The target is a DUF2958 domain-containing protein from Bacillus.

Target sequence: MELITKSIIENTPGLYETEETPIGEKVVTAKYFAGAFTWYMTEYDPKTKIAYGYVDNLSDPMLSEWGTFSIQEFEDYNKTNSFPMIERDLYFDPVKFKELKIPGMW

Starting minibinder: QIEFEVEVVKFEDGGYMVLAKGEDEEYIRKYGVEKDKDGNVSFKAKQRPKNKRNGSKFIEVSEETKEQLLKVYDEAVEEYKKLQ

All the structures and outcomes here come from computer prediction, with nothing measured in the lab.

## Round 1: I28V+K44A+R53V

The binder swaps I28V+K44A+R53V come out far behind the starting design in the prediction. Originally, I28 rests against the target's W106, K44 forms a salt bridge with its D60, and loop residue R53 pairs with its E43 while lying against Y16 and Y52. The variant has no reliable pose. Removing those positive charges is a plausible cause, though the swaps can't be separated.

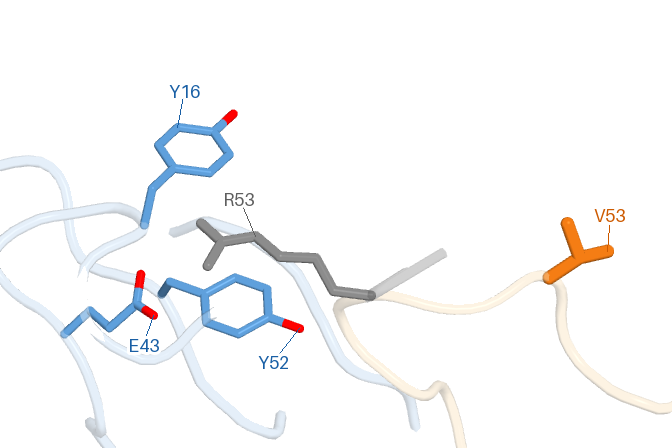
R53V near the target's Y16, E43 and Y52, with the variant overlaid on the earlier pose (old side chain gray, new one orange, target residues blue). Dashes in these pictures mark polar contacts in a single prediction; the description keeps to bonds found in a majority of the models.

## Round 2: I28V+E34F

With I28V+E34F, predicted binding is essentially unchanged, and the starting design stays. The shorter valine only grazes the target's W106, and position 34, on the same binder strand, makes no lasting contact either way. Since I28V is tolerated here, round 1's loss more likely came from K44A, R53V or both.

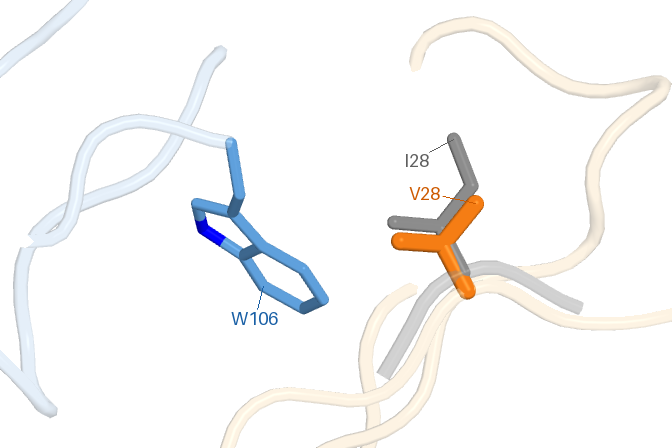
I28V beside the target's W106.

## Round 3: R29A+K46Y

R29A+K46Y is predicted to bind worse. Binder position 29 hardly reaches the target, but K46, on a strand, hydrogen bonds to the backbone of the target's M62 and S64. Tyrosine packs against M62, E65 and W106 without making those bonds, and the binder's R53 loses its backbone bond to the target's Y52. Packing seems a poor substitute for lysine's amino group here.

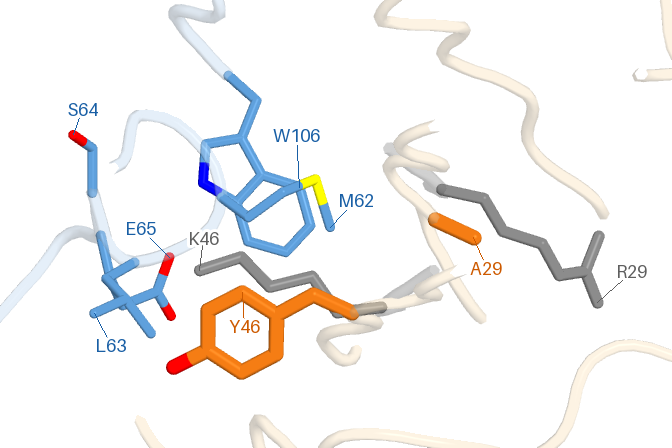
K46Y and R29A with the target's M62, L63, S64, E65 and W106.

## Round 4: K30V+Q47N

The predicted effect of K30V+Q47N is strongly negative, and no dependable pose emerges. The binder's K30 lays its long chain against the target's M62 and W106 and hydrogen bonds to the backbone at P61 and G104. Valine has neither the reach nor a side-chain donor. Q47 only brushes the target, making K30V the likelier cause.

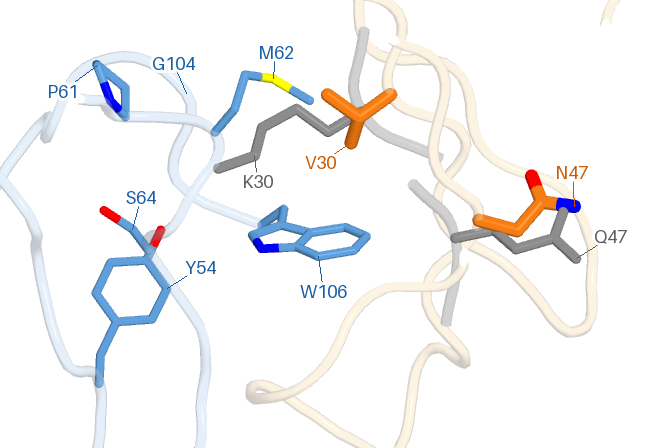
K30V and Q47N overlaid on the earlier pose, near the target's P61, M62, G104 and W106.

## Round 5: G32F+K46T

G32F+K46T falls far behind in the prediction. The binder adopts a different pose, with F32 against the target's I9 and E10 and T46 out of steady contact. The original glycine sits just beside the target's M62, so a ring may not fit there, while threonine is probably too short to replace K46's backbone bonds.

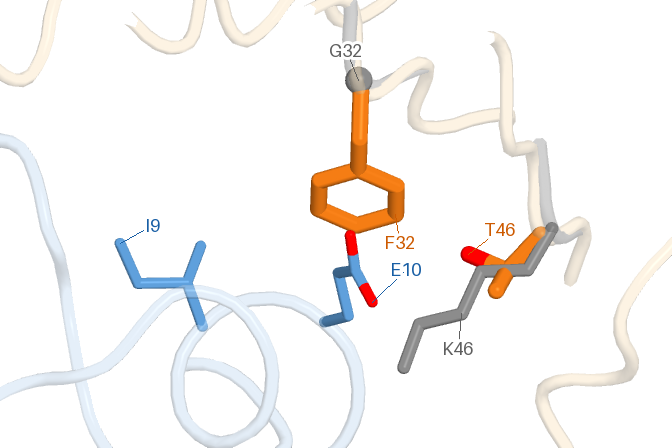
K46T and G32F with the target's I9 and E10, the old binder overlaid on the new pose.

## Round 6: E7D+E34F+K44R

E7D+E34F+K44R is predicted to bind better and becomes the best design so far, with all three swaps carried forward. On the binder's first strand, D7 still packs against the target's P103 and bonds to the G104 backbone. R44 keeps the salt bridge to D60 and the contact with M62, and F34 stays off the interface. Arginine's broad charged tip may suit D60, but the contacts don't explain the gain.

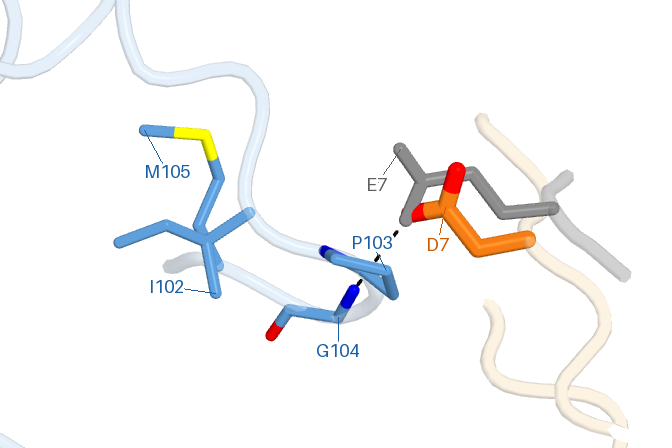
E7D beside the target's I102, P103, G104 and M105.

## Round 7: K30A+F34Y+R53P

In the prediction, K30A+F34Y+R53P is highly damaging. A30 touches only the target's W106, giving up lysine's backbone bonds to P61, S64 and G104. P53 packs against the target's I23, Y52 and W66, but lacks the E43 salt bridge and the Y52 backbone bond. The binder's K46 also loses a salt bridge to the target's E65. Y34 makes no steady contact, so the lost polar links are the likely explanation.

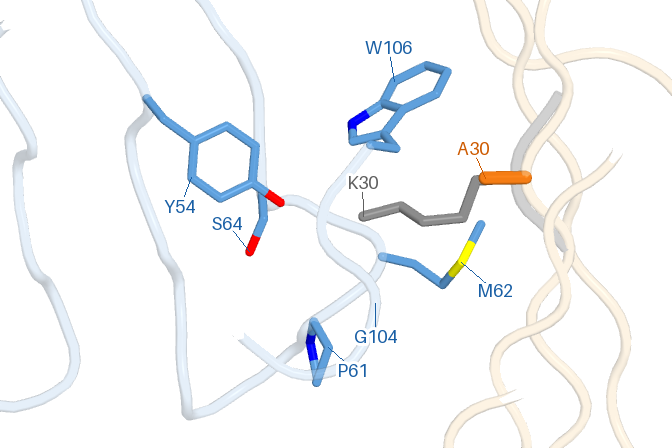
K30A with the target's Y54, P61, M62, S64, G104 and W106.

## Round 8: K21R+Y31K+A45S

K21R+Y31K+A45S comes out behind in the prediction. R21 keeps lysine's contact with the target's W106 and adds packing and a backbone bond at M105, while binder positions 31 and 45 still only skim M62. The binder also gains packing around the target's P61 and M62, so the contacts don't account for the drop.

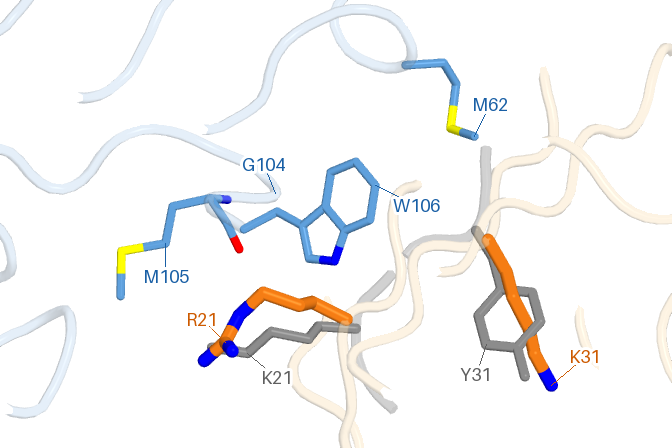
K21R and Y31K near the target's M62, G104, M105 and W106.

## Round 9: D7S+F58W

The predicted effect of D7S+F58W is positive, and both swaps join the best design so far. S7 holds the same contacts with the target's P103 and G104 without a negative charge. In a binder loop, W58 covers the target's M62 as well as L63, where phenylalanine had covered only L63. Either change could help, even though the binder's K30 loses its bond to G104 and K46 its packing on M62.

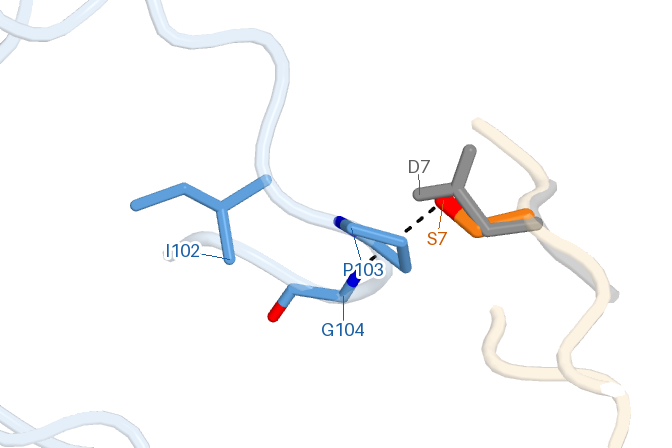
D7S beside the target's I102, P103 and G104.

## Round 10: Y31M+R53K

Y31M+R53K is predicted to bind much worse. Binder position 31 remains marginal, but K53 loses steady contact with the target and the pose shifts. Lysine keeps the charge yet lacks arginine's flat guanidinium group, which is probably well suited to lying against the target's Y16 and Y52 while pairing with E43.

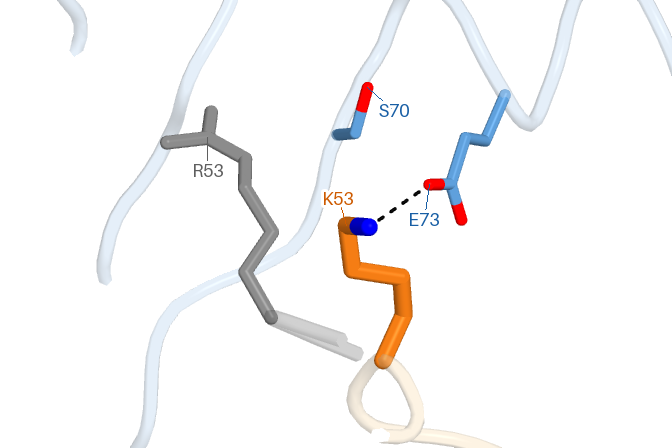
R53K with the target's S70 and E73, the old binder overlaid on the new pose.

## Round 11: G32R+G55K

G32R+G55K lands far behind in the prediction. R32 now presses on the target's M62, while the binder's R44 loses its own contact there. K55, in a loop, only grazes the target's E65, and the binder's R53 ends up near the target's like-charged K26. Crowding, repulsion or the loss of glycine's backbone freedom could each contribute.

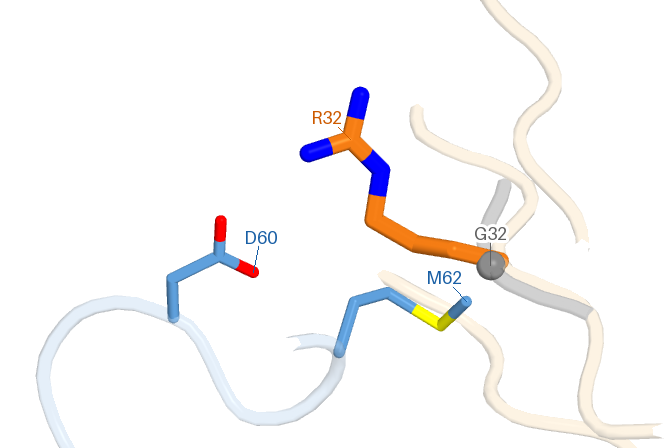
G32R beside the target's D60 and M62.

## Round 12: L19N+K46R+Q47F

For L19N+K46R+Q47F, the predicted effect is heavily negative. The binder's L19, on a strand, packs against the target's P61, M62, P103 and G104, and polar asparagine gives up nearly all of that. The binder's S7 and V9 come away from P103 too. R46 preserves lysine's contacts and position 47 stays peripheral, which points toward the lost hydrophobic leucine.

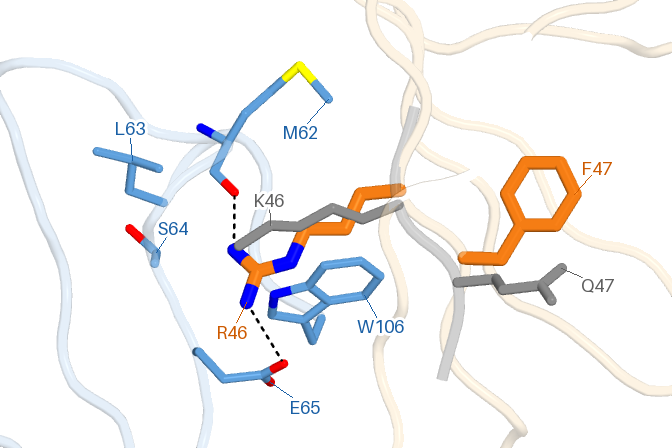
K46R and Q47F near the target's M62, L63, S64, E65 and W106.

## Round 13: S7N+F11N+M17E

Predicted binding is far worse with S7N+F11N+M17E. The binder's M17 packs against the target's P61, and glutamate trades that for a negative charge near the target's D60. N7 loses the bond to the G104 backbone, and N11 loses phenylalanine's light touch on the target. Charge repulsion and poorer packing plausibly add up.

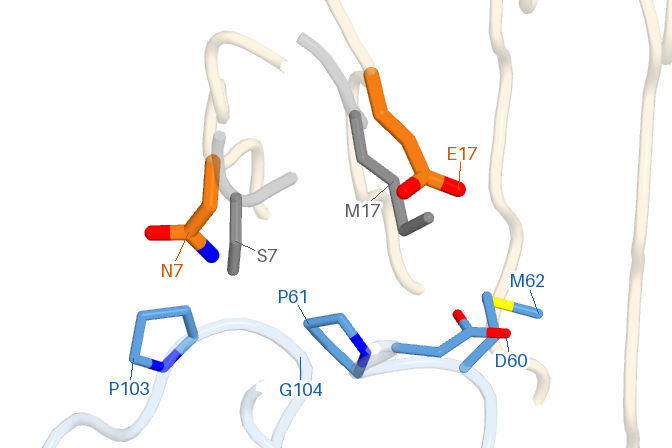
S7N and M17E with the target's D60, P61, M62, P103 and G104.

## Round 14: V9A+R53K

V9A+R53K trails by a wide margin in the prediction. Shrinking the binder's V9 removes its packing against the target's P103, and K53 again fails to hold Y16, E43 or Y52. Seeing that loss alongside two different partner swaps suggests that position 53 needs more than a positive charge.

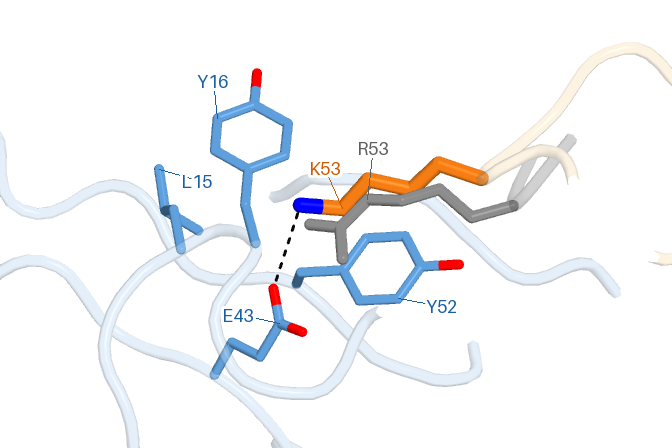
R53K near the target's L15, Y16, E43 and Y52.

## Round 15: S7E+F11L

The pair S7E+F11L is predicted to be very damaging. E7, the starting residue, makes the same contacts with the target's P103 and G104 as serine, while L11 loses a faint contact with the target's loop around S59. The binder's V9 and I28 also stop packing against P103 and W106, respectively. These modest changes don't fully explain so large a drop.

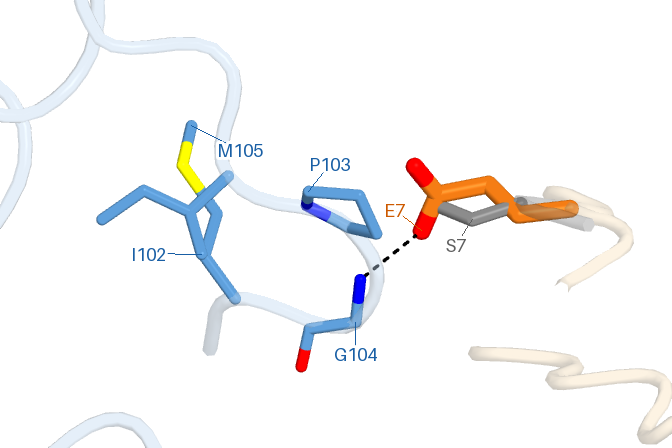
S7E beside the target's I102, P103, G104 and M105.

## Round 16: G32A+R53P

G32A+R53P comes out far behind in the prediction. A32 gains packing against the target's M62, and P53 settles against I23 and W66, but arginine's links to Y16, E43 and Y52 are gone. Proline has no charge and no backbone NH to donate, and the new nonpolar contacts apparently don't compensate.

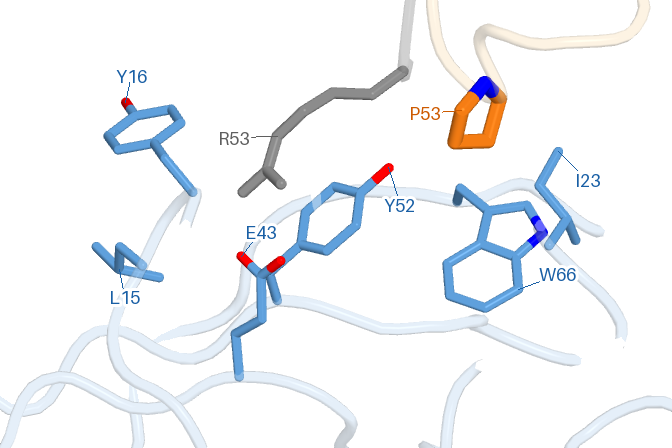
R53P with the target's L15, Y16, I23, E43, Y52 and W66.

## Round 17: R44K+R53E+S56D

R44K+R53E+S56D is predicted to bind far worse, with no convincing pose. In the best design so far, R53 pairs with the target's E43 and S56 hydrogen bonds to its E65. The swaps would put acids opposite both, making repulsion a likely cause. R44K merely restores a lysine that already paired with the target's D60.

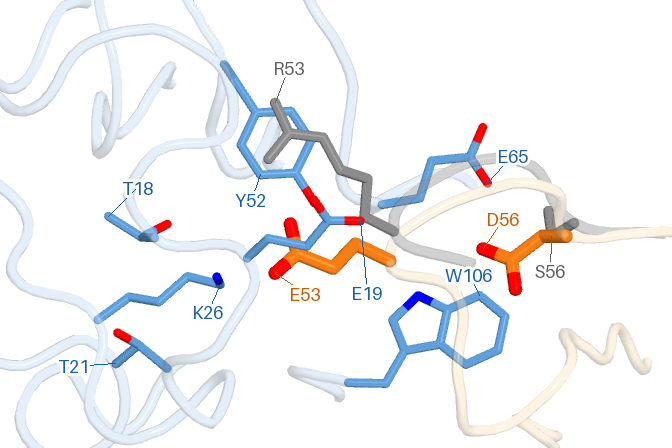
R53E and S56D overlaid on the earlier pose, near the target's E19, K26, Y52, E65 and W106.

## Round 18: F11W+Y31I

The predicted effect of F11W+Y31I is negative. W11 packs against the target's D60 and P61, where phenylalanine made only glancing contact, and I31 stays marginal. The binder's I28 loses its packing against W106, but a similar loss was tolerated in round 2, so the contacts offer no clear explanation.

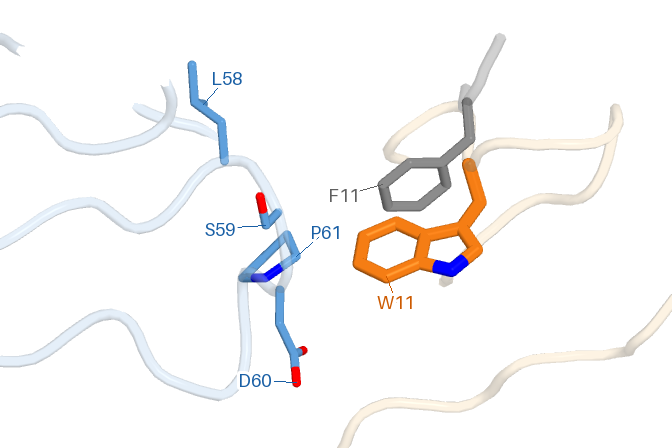
F11W beside the target's L58, S59, D60 and P61.

## Round 19: L19K+R44H

L19K+R44H is predicted to do severe damage, and its pose is uncertain. Lysine would bring a charge into the leucine's nonpolar site between the target's P61, M62 and P103. Histidine, shorter and usually neutral, is unlikely to keep arginine's salt bridge to D60. Either swap could be responsible.

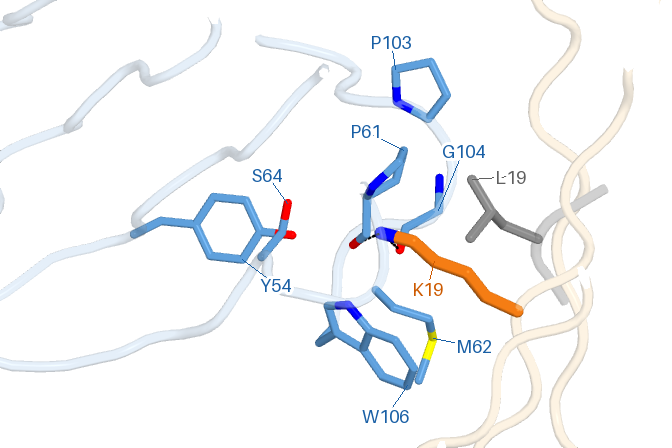
L19K among the target's Y54, P61, M62, S64, P103, G104 and W106.

## What this target wants

The best design overall comes from round 9 and differs from the start by E7S+E34F+K44R+F58W. It is predicted to bind far better than the starting design, with a confidently modelled interface.

Final sequence: QIEFEVSVVKFEDGGYMVLAKGEDEEYIRKYGVFKDKDGNVSFRAKQRPKNKRNGSKWIEVSEETKEQLLKVYDEAVEEYKKLQ

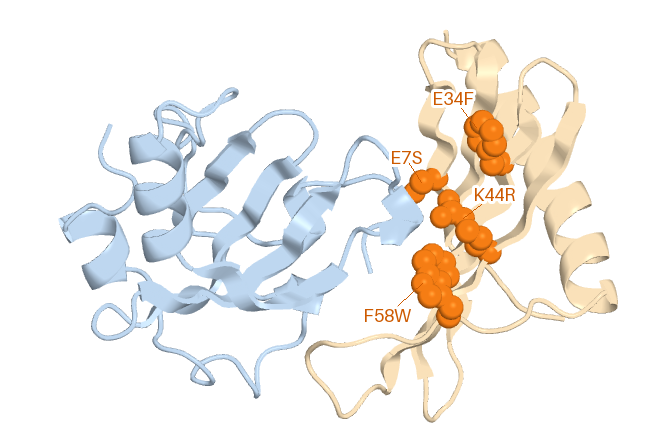
The final complex, with the target in pale blue, the binder in pale orange and side chains that differ from the start as orange spheres.

Every round combined swaps, so preferences at single positions are inferences. The predictions favor nonpolar cover for the target's P61, M62, L63 and P103, supplied by the binder's V9, M17, L19 and W58. A small serine at binder position 7 bonds to the target's G104 backbone, while the binder's K21, I28 and R48 gather around the target's W106.

They also favor long, positive side chains facing the target's acids and exposed backbone. The binder's K30 bonds to the backbone at P61 and S64, K46 reaches the M62 backbone and E65, and R44 pairs with D60. The strongest pattern is at binder position 53, where arginine combines a salt bridge to the target's E43 with packing against Y16 and Y52. Every variant replacing it, even with lysine, falls far behind in the prediction.

The predictions argue against acids facing the target's D60, E43 or E65, polar residues at binder position 19, short side chains at 30 or 46, and anything larger than glycine at 32. Extra contacts alone don't promise better predicted binding, especially when they come at the cost of a salt bridge or backbone hydrogen bond.